Designing an antibody Fv against Alba

The target is the DNA/RNA-binding protein Alba from a Candidatus Bathyarchaeota archaeon.

Target sequence: MPESASILVGKKPVLNYVMACLTLFYSGAKEVIIKARGRAISKAVSVAEALRRGFLTDIKIKNINIGTEQVQPKDRPTPVNVSTIEITLTR

Starting Fv, numbered sequentially along each chain: VH: EVQLVQSGAEVKKPGESLKISCQAFGYGASEHLIEWIRQMPGQGLEWIGLIHLGKSVANYNENFKGQATLSADKSSSTAYLQWSSLKASDTAMYFCARKKERSVDITALVYWGQGTMVTVSS VL: DVVMTQTPLSLPVTPGEPASISCTSGQSLEHSSGDYHLHWYLQKPGQSPKLLIYKVSNRASGVPDRFSGSGSGTDFTLKISRVEAEDVGVYFCSQLDLPEFTFGQGTKLEIK

Computed backbone of the complex, before any changes:
């Protein structure tokens, strides 16, 4: 049975998210999904690449899903669109 | 059965350095993620950080950055916890621990070392 | 980051009676997958902590069924349906905000 897990990339350093992904894979997750929005997207790619190149060389990128999410900033009268990414990694 | 074995108790003076060890055994031992936890006398548990044994790459609890240093020796599957300048408040039992491999439903610390008591006093 | 609060801190119990320990967080512990990475440990006198319950309600291997866990959001409970002498020790809740663990301050269970 495949087991899937995800993380949401935020303001912590890249290494925090790499170690979170390693924790999930070593616990037996079959897939790990790295999610991010807006400015965090570049960091999500960095996390995926650091993991693949430096820690788990048998990792494969199964899917990359991009999209748009509407959010309502507190300091603005109308919602804004924010880019999103989901990077699915498998071993 | 024994998965993690720690070095023996230490008695230190303030200002001295500390280096204690945790040797991992079993399948895939050299690639384990080893967690470090301390327990001050009569108090609860504090997570210090974790280290990937094979890559010697560590993450720290923000409260311990600049105080604790984690390192590893892949060839002996051993993790180390270091403090370069001890204070009396660093008196504690220090544990290493890890999660169970290939158990997707268990994200808890399943295997614990026996603990290393470190006493810092004048 | 997240503060884990246990009540009571001291729990004297008569053998054969039930016991209940509360663990409360300042923030919801729900992971994005809908799971709660809230775990319970028992530290018997002179020993290392041992896993008792993982992910709220799942008993670890070898743990008797008199132990049960429940909760959601910010409030979690460990129950012992009938306390036995071997249950003496300190109980800790913990949460995992990957990759970081946070622990409650502990509840010391003693026999009256």
């Amino acid at each position: 049975m495949p087991e899937s897990a995800s993380i949401l990339v935020g303001k912590k350093p890249v290494l925090n998210y790499v170690m979170a992904c390693l924790t999930l894979f070593y616990s037996g997750a079959k897939e790990v999904i790295i999610k991010a929005r807006g400015r965090a997207i570049s960091k999500a790619v960095s996390v995926a690449e650091a993991l693949r190149r430096g820690f788990l060389t048998d990792i494969k990128i199964k899917n990359i899903n991009i999209g748009t999410e509407q959010v309502q900033p507190k300091d603005r009268p109308t919602p804004v669109n924010v880019s999103t990414i989901e990077i699915t990694l498998t071993r | 059965e024994v998965q993690l074995v720690q070095s023996g108790a230490e008695v230190k003076k303030p200002g001295e350095s500390l280096k204690i060890s945790c040797q991992a055994f079993g399948y895939g031992a050299s690639e384990h993620l080893i967690e470090w936890i301390r327990q001050m006398p009569g108090q609860g548990l504090e997570w210090i950080g974790l280290i990937h044994l094979g890559k010697s790459v560590a993450n720290y609890n923000e409260n311990f950055k600049g105080q604790a240093t984690l390192s590893a020796d892949k060839s002996s599957s051993t993790a180390y916890l270091q403090w370069s300048s001890l204070k009396a408040s660093d008196t504690a039992m220090y544990f290493c621990a890890r999660k169970k491999e290939r158990s997707v439903d268990i994200t808890a610390l399943v295997y614990w070392g026996q603990g290393t008591m470190v006493t810092v006093s004048s | 980051d997240v503060v884990m609060t246990q009540t009571p801190l001291s729990l004297p119990v008569t053998p054969g009676e039930p016991a209940s320990i509360s663990c409360t967080s300042g923030q919801s512990l729900e992971h994005s997958s809908g799971d709660y990475h809230l775990h319970w440990y028992l530290q018997k006198p002179g020993q290392s902590p041992k896993l008792l319950i993982y992910k709220v309600s799942n008993r670890a291997s070898g743990v008797p069924d008199r132990f049960s866990g429940s909760g959601s959001g910010t409030d979690f409970t460990l129950k012992i349906s009938r306390v036995e002498a071997e249950d003496v020790g300190v109980y800790f809740c913990s949460q995992l905000d990957l990759p970081e663990f946070t622990f409650g301050q502990g509840t010391k269970l003693e026999i009256k």

Every structure and binding outcome described here comes from computation, not from experiment.

1. The heavy-chain replacement S103Y is predicted to leave binding essentially unchanged. Ser103, in CDR-H3, forms a backbone-to-backbone hydrogen bond with target Ser27, whereas the tyrosine rests against target Gly28. Heavy-chain Val104 loses its own hold on those target residues, while heavy-chain Ile106 gains a backbone hydrogen bond to target Ser27. The gains and losses appear to cancel, and the starting design remains the running best.

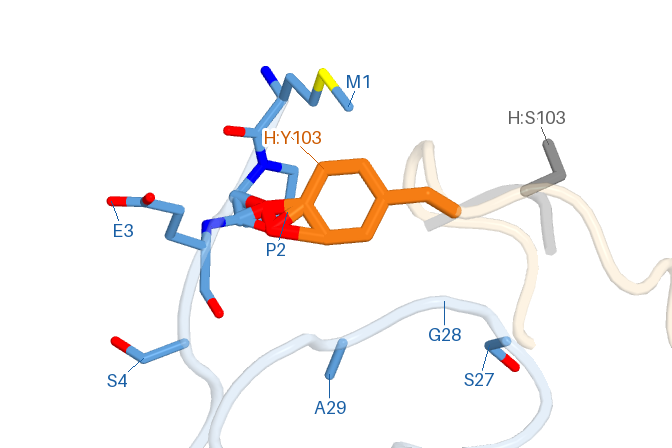
Heavy-chain S103Y near target Glu3, Ser27 and Gly28, with the old side chain in gray, the new one in orange and target residues in blue. The close-ups each come from a single predicted structure, whose polar contacts are dashed; some don't hold up in repeat predictions, and the text doesn't count them.

2. Heavy-chain T107L is predicted to boost binding greatly. The threonine in CDR-H3 has no consistent partner, but leucine reaches Leu24 on a target helix. Pairing these nonpolar side chains probably shields them from water, a benefit that seems to outweigh the loss of a backbone hydrogen bond between heavy-chain Arg102 and target Tyr26. This mutant becomes the running best.

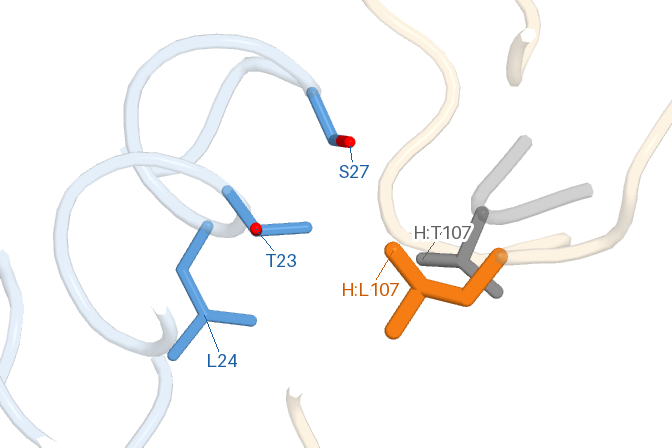
Heavy-chain T107L with target Thr23, Leu24 and Ser27.

3. For heavy-chain D105R, the predicted effect is positive. Asp105, also in CDR-H3, lies against target Pro2, and in the starting design it sits close to the like charge of target Glu3. Arginine only grazes that glutamate, so relief of charge repulsion is a likelier explanation than a salt bridge. Contacts also form between heavy-chain Val104 and target Glu3, and between heavy-chain His52 and target Phe55. The replacement is carried forward.

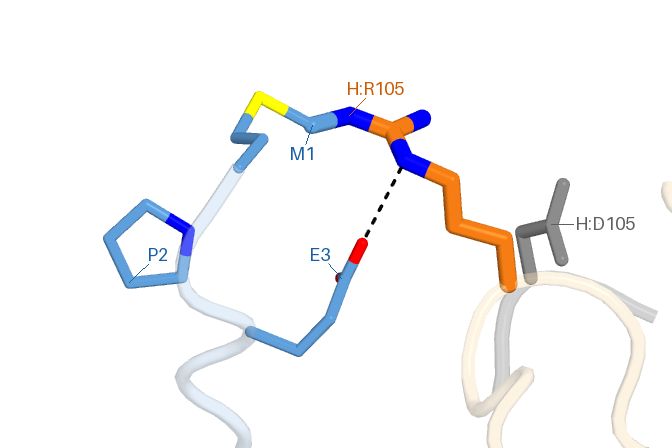
Heavy-chain D105R beside target Met1, Pro2 and Glu3.

4. The mutant combining heavy-chain A58F/R102L with light-chain P99S is predicted to bind much worse. Heavy-chain position 58, in CDR-H2, hardly reaches the target with either side chain. Heavy-chain Leu102 touches target Ser27 but lacks the backbone hydrogen bond that arginine makes there. In CDR-L3, light-chain Pro99 covers target Asn16, Met19 and Ala20, whereas serine meets target Thr23. The whole Fv shifts, and heavy-chain His52 loses its hydrogen bond to target Tyr26. No single replacement can be blamed, and none is kept.

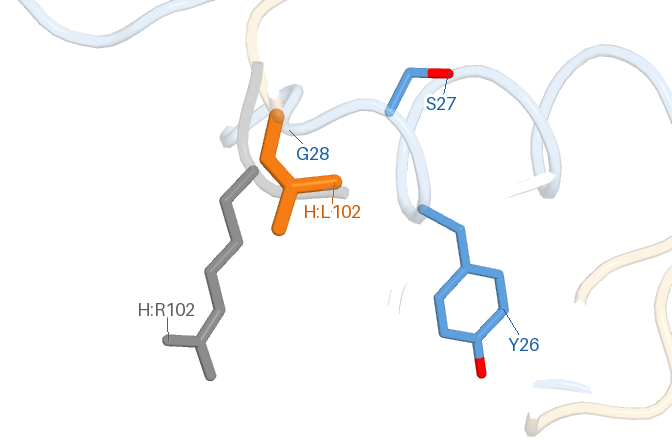
Heavy-chain R102L with target Tyr26, Ser27 and Gly28.

5. Heavy-chain L33V together with light-chain L98R is predicted to diminish binding sharply. In the running best, heavy-chain Leu33 of CDR-H1 lies against target Leu22, Thr23 and Tyr26, and light-chain Leu98 of CDR-L3 against target Ala20, Thr23 and Leu24. The mutant cannot be placed reliably on the target, so its contacts are unknown. Shortening one leucine or putting a charge in place of the other could each spoil the fit to this largely nonpolar helix face. Both leucines stay.

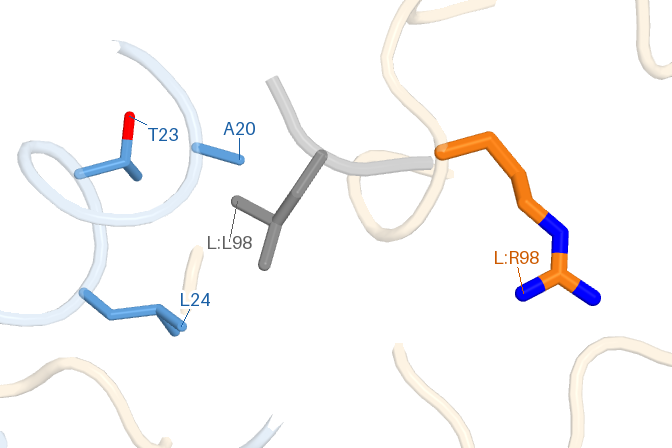
Light-chain L98R, overlaid on the earlier design's pose, with target Ala20, Thr23 and Leu24.

6. With heavy-chain A58L/R102T/L107T, the predicted effect is strongly negative. Beforehand, heavy-chain Ala58 just brushes target Leu15, heavy-chain Arg102 bonds to the backbone of target Ser27, and heavy-chain Leu107 meets target Leu24. There is no trustworthy structure of the mutant complex for comparison. L107T undoes the favorable replacement of mutant 2 and is therefore a reasonable suspect, although the other changes may contribute. The running best is unchanged.

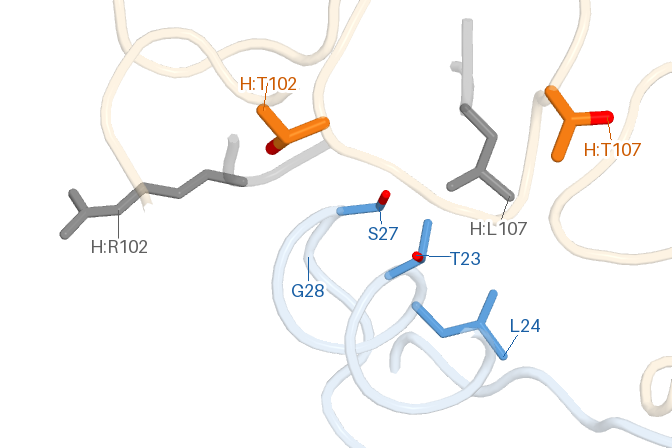
Heavy-chain R102T/L107T with target Thr23, Leu24, Ser27 and Gly28.

7. The heavy-chain L33R/A58V mutant is predicted to bind far worse. Its position on the target is again uncertain, so only the old contacts offer a guide. Heavy-chain Ala58 is peripheral, while heavy-chain Leu33 sits against target Leu22, Thr23 and Tyr26, where burying an arginine's charge would probably be costly. The two replacements are not tested separately, and both are dropped.

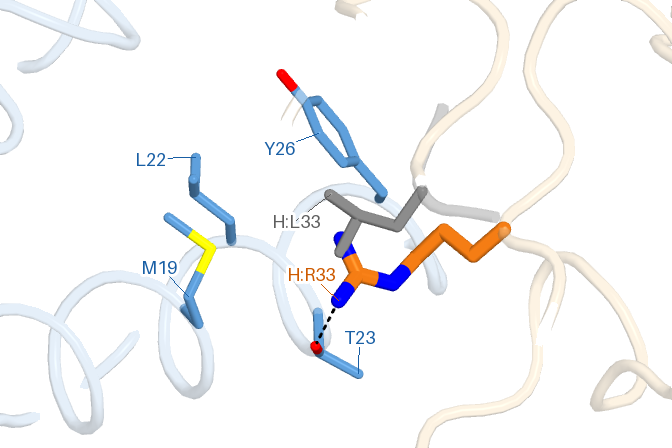
Heavy-chain L33R with target Met19, Leu22, Thr23 and Tyr26.

8. Heavy-chain H52F/R102G is predicted to boost binding. His52, in CDR-H2, touches target Tyr26 and Phe55 and forms a hydrogen bond with the tyrosine. Phenylalanine gives up that bond but keeps both aromatic neighbors and adds target Met19 and Leu22, which suggests that a nonpolar ring suits this patch. Heavy-chain Gly102 preserves the backbone hydrogen bond with target Ser27, an interaction that needs no side chain, and heavy-chain His32 now reaches target Tyr26. The replacements enter the running best together, with their separate contributions unknown.

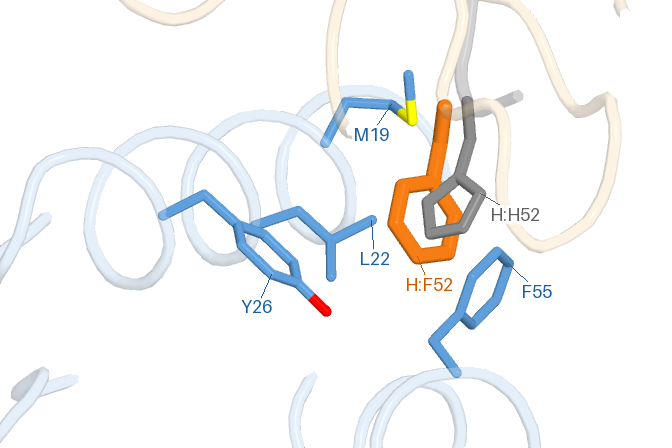
Heavy-chain H52F among target Met19, Leu22, Tyr26 and Phe55.

9. Light-chain P99S is predicted to diminish binding. Proline spans target Asn16, Met19 and Ala20, while serine retains only the methionine. Next door, light-chain Leu98 leaves target Thr23 and Leu24 for target Ile7 and Tyr17, and heavy-chain Gly102 loses its bond to target Ser27. Proline restricts the backbone, so it may help seat the neighboring leucine on the helix. The serine is not adopted.

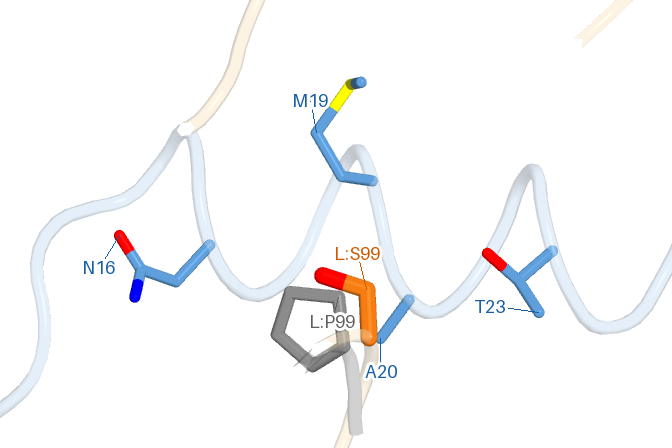
Light-chain P99S with target Asn16, Met19, Ala20 and Thr23.

10. Combining heavy-chain H32F/G102L with light-chain L98Y has a large negative predicted effect. Heavy-chain Phe32 loses the histidine's contact with target Tyr26, although heavy-chain Leu102 keeps the backbone bond to target Ser27. Light-chain Tyr98 trades target Thr23 for target Ile7 and a backbone hydrogen bond to target Lys12. Around it, light-chain His31 and Glu100 lose hydrogen bonds to target Ser6 and Asn16, respectively. The bulkier ring may disturb the light-chain loops, but its effect is not isolated. The running best stands.

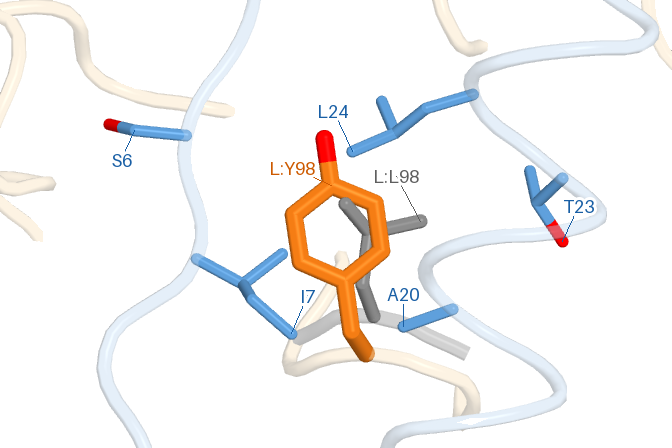
Light-chain L98Y with target Ile7, Ala20, Thr23 and Leu24.

11. Heavy-chain L50Y/E101Y is predicted to diminish binding substantially. Tyr50, in CDR-H2, touches target Met19 as leucine does, and Tyr101, in CDR-H3, lies against target Tyr26 and Gly28, where glutamate only skims the surface. However, heavy-chain His32, Leu33 and Phe52 lose contact with target Tyr26, Leu22 and Phe55, respectively. The added bulk seems to buy local contact at the expense of the surrounding fit, and neither replacement is retained.

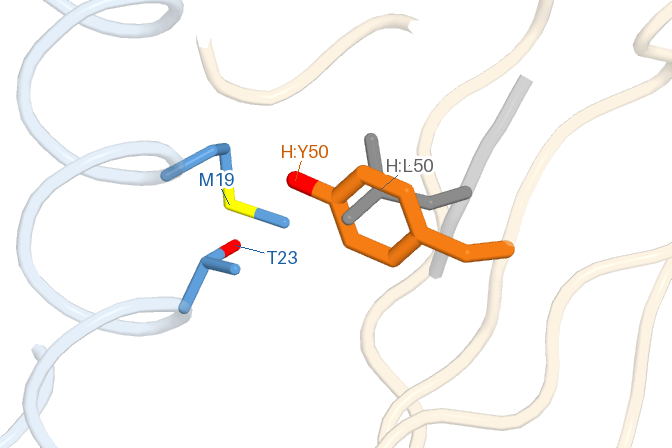
Heavy-chain L50Y beside target Met19 and Thr23.

12. The mutant carrying heavy-chain V57Y/V104H is predicted to bind worse. In CDR-H2, Val57 touches target Leu15 and Phe55; tyrosine exchanges the former for target Leu22 and bonds to the backbone of target Gly54. Heavy-chain His104 keeps the valine's contacts and adds target Glu3. These local changes do not explain the decline. It may instead come from heavy-chain Leu33, Leu50 and Phe52 parting from target Leu22, Met19 and Phe55, respectively. Both valines remain.

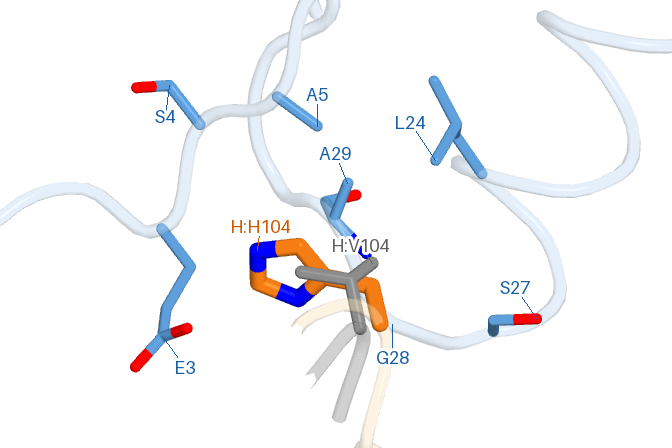
Heavy-chain V104H with target Glu3, Ser27, Gly28 and Ala29.

13. For light-chain S33D/P99E, the predicted effect is strongly negative. Ser33, in CDR-L1, makes glancing contact with target Ser6, and aspartate finds no lasting partner. Light-chain Glu99 forms a hydrogen bond with target Thr23 but abandons target Asn16 and Met19, and heavy-chain Asn59 also loses its packing against that pair. A new hydrogen bond may be poor compensation for placing a charge against a mostly nonpolar surface, though the aspartate could share the blame. This mutant is set aside.

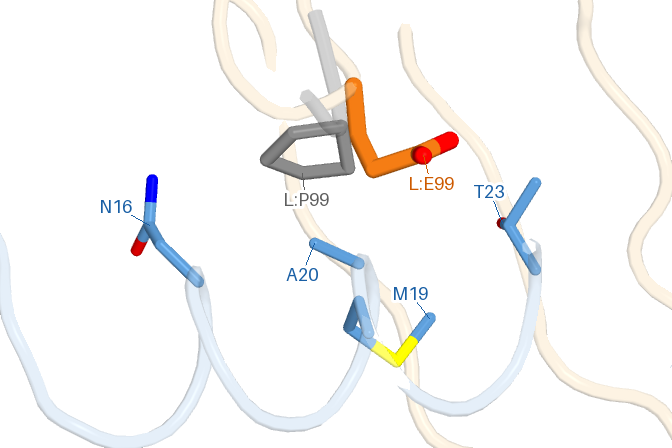
Light-chain P99E with target Asn16, Met19, Ala20 and Thr23.

14. With light-chain L98A, the Fv is predicted to bind much worse. Alanine still touches target Ala20 but no longer reaches target Thr23 or Leu24. A salt bridge appears between light-chain Glu100 and target Lys12, yet in this otherwise unchanged loop it apparently cannot make up for the lost packing. The running best keeps its leucine.

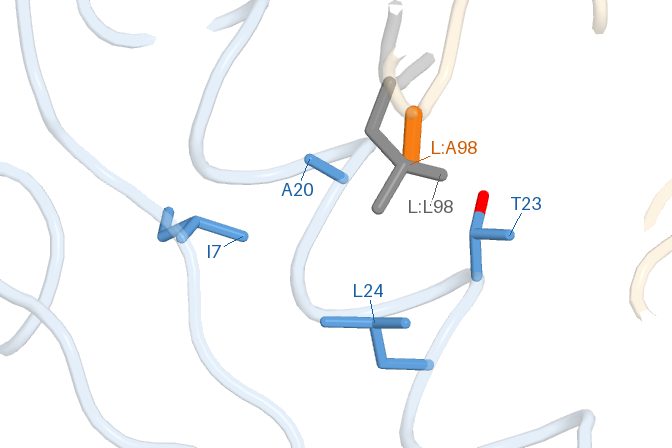
Light-chain L98A with target Ile7, Ala20, Thr23 and Leu24.

15. The mutant joining heavy-chain G54P to light-chain L98A/P99S is predicted to bind better. Light-chain Ala98 leaves the leucine's site at target Ala20, Thr23 and Leu24 to touch target Tyr17 and form a backbone hydrogen bond to target Asn16. Light-chain Ser99 keeps the proline's contact with target Met19 and bonds to the backbone of target Asn16, while light-chain Asp97 gains a backbone hydrogen bond to target Lys12. Each light-chain replacement is unfavorable alone (mutants 9 and 14), so together they may let CDR-L3 settle into a different arrangement. Heavy-chain position 54 has no stable target contact before or after, but proline could stiffen CDR-H2, and its contribution cannot be excluded. All three replacements are carried forward.

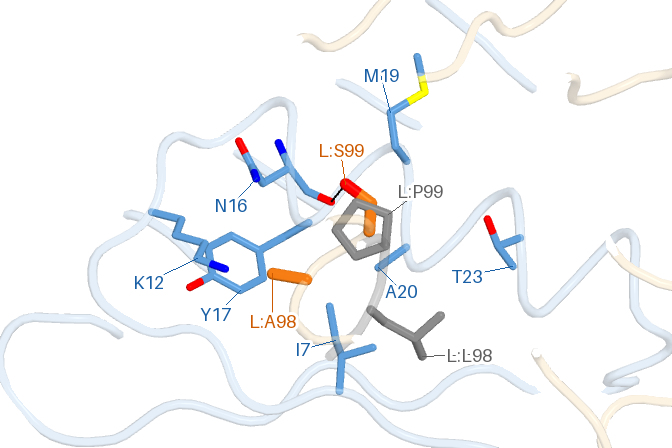
Light-chain L98A/P99S with target Lys12, Asn16, Tyr17, Met19 and Ala20.

16. Heavy-chain L107N is predicted to diminish binding. Leucine sits against target Leu24, whereas the similarly sized but polar asparagine makes only faint contact with target Thr23 and Leu24. Heavy-chain Gly102 and Val104 also lose their backbone bonds to target Tyr26 and Ser27, respectively. Together with the threonine comparison in mutant 2, this suggests that a nonpolar side chain here helps anchor CDR-H3. The leucine is retained.

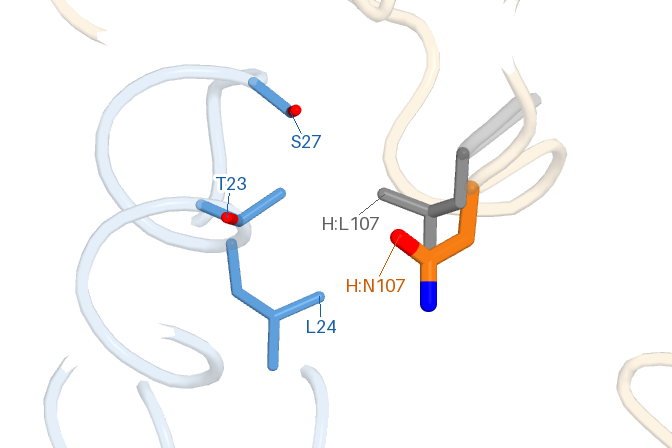
Heavy-chain L107N with target Thr23, Leu24 and Ser27.

The best design overall is mutant 15, which carries heavy-chain H52F/G54P/R102G/D105R/T107L and light-chain L98A/P99S. It is predicted to bind far better than the starting Fv, and its interface is modelled with confidence.

Final sequence: VH: EVQLVQSGAEVKKPGESLKISCQAFGYGASEHLIEWIRQMPGQGLEWIGLIFLPKSVANYNENFKGQATLSADKSSSTAYLQWSSLKASDTAMYFCARKKEGSVRILALVYWGQGTMVTVSS VL: DVVMTQTPLSLPVTPGEPASISCTSGQSLEHSSGDYHLHWYLQKPGQSPKLLIYKVSNRASGVPDRFSGSGSGTDFTLKISRVEAEDVGVYFCSQLDASEFTFGQGTKLEIK

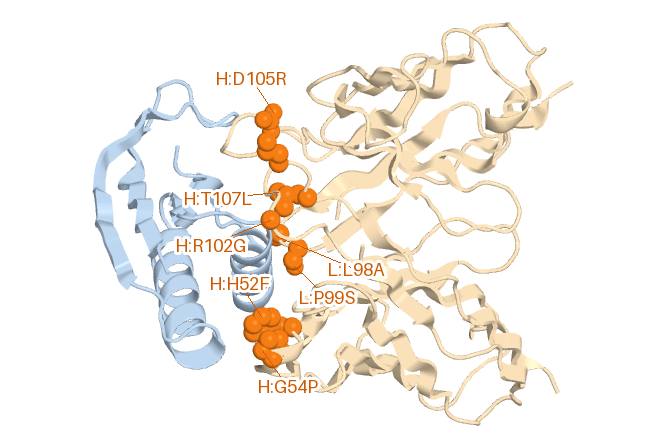
The whole final complex, with the target in pale blue, the binder in pale orange and side chains that differ from the start as orange spheres.

Against this target, the predictions favor nonpolar coverage of the helical surface. The clearest case is leucine at heavy-chain position 107, facing target Leu24. Heavy-chain Phe52, supported only as part of a paired change, sits among target Met19, Leu22, Tyr26 and Phe55, with the aliphatic heavy-chain Leu33, Leu50 and Val57 completing the patch. At its edge, heavy-chain positions 102 to 104 use their backbone to hold target Tyr26 and Ser27, and heavy-chain position 105 favors arginine over aspartate near target Glu3.

Light-chain positions 98 and 99 are best chosen together. Leucine and proline offer nonpolar packing, while alanine and serine, accompanied by heavy-chain Pro54, offer hydrogen bonds to target Asn16 and better predicted binding. In that arrangement the acidic light-chain Asp97 and Glu100 pair with target Lys12.

The predictions disfavor a polar residue at heavy-chain position 107, and making either light-chain L98A or P99S alone. Evidence from combined replacements also argues, less firmly, against charges at heavy-chain position 33 or light-chain positions 98 and 99, and against tyrosines at heavy-chain positions 50, 57 and 101 or light-chain position 98, where added bulk comes with the loss of neighboring contacts.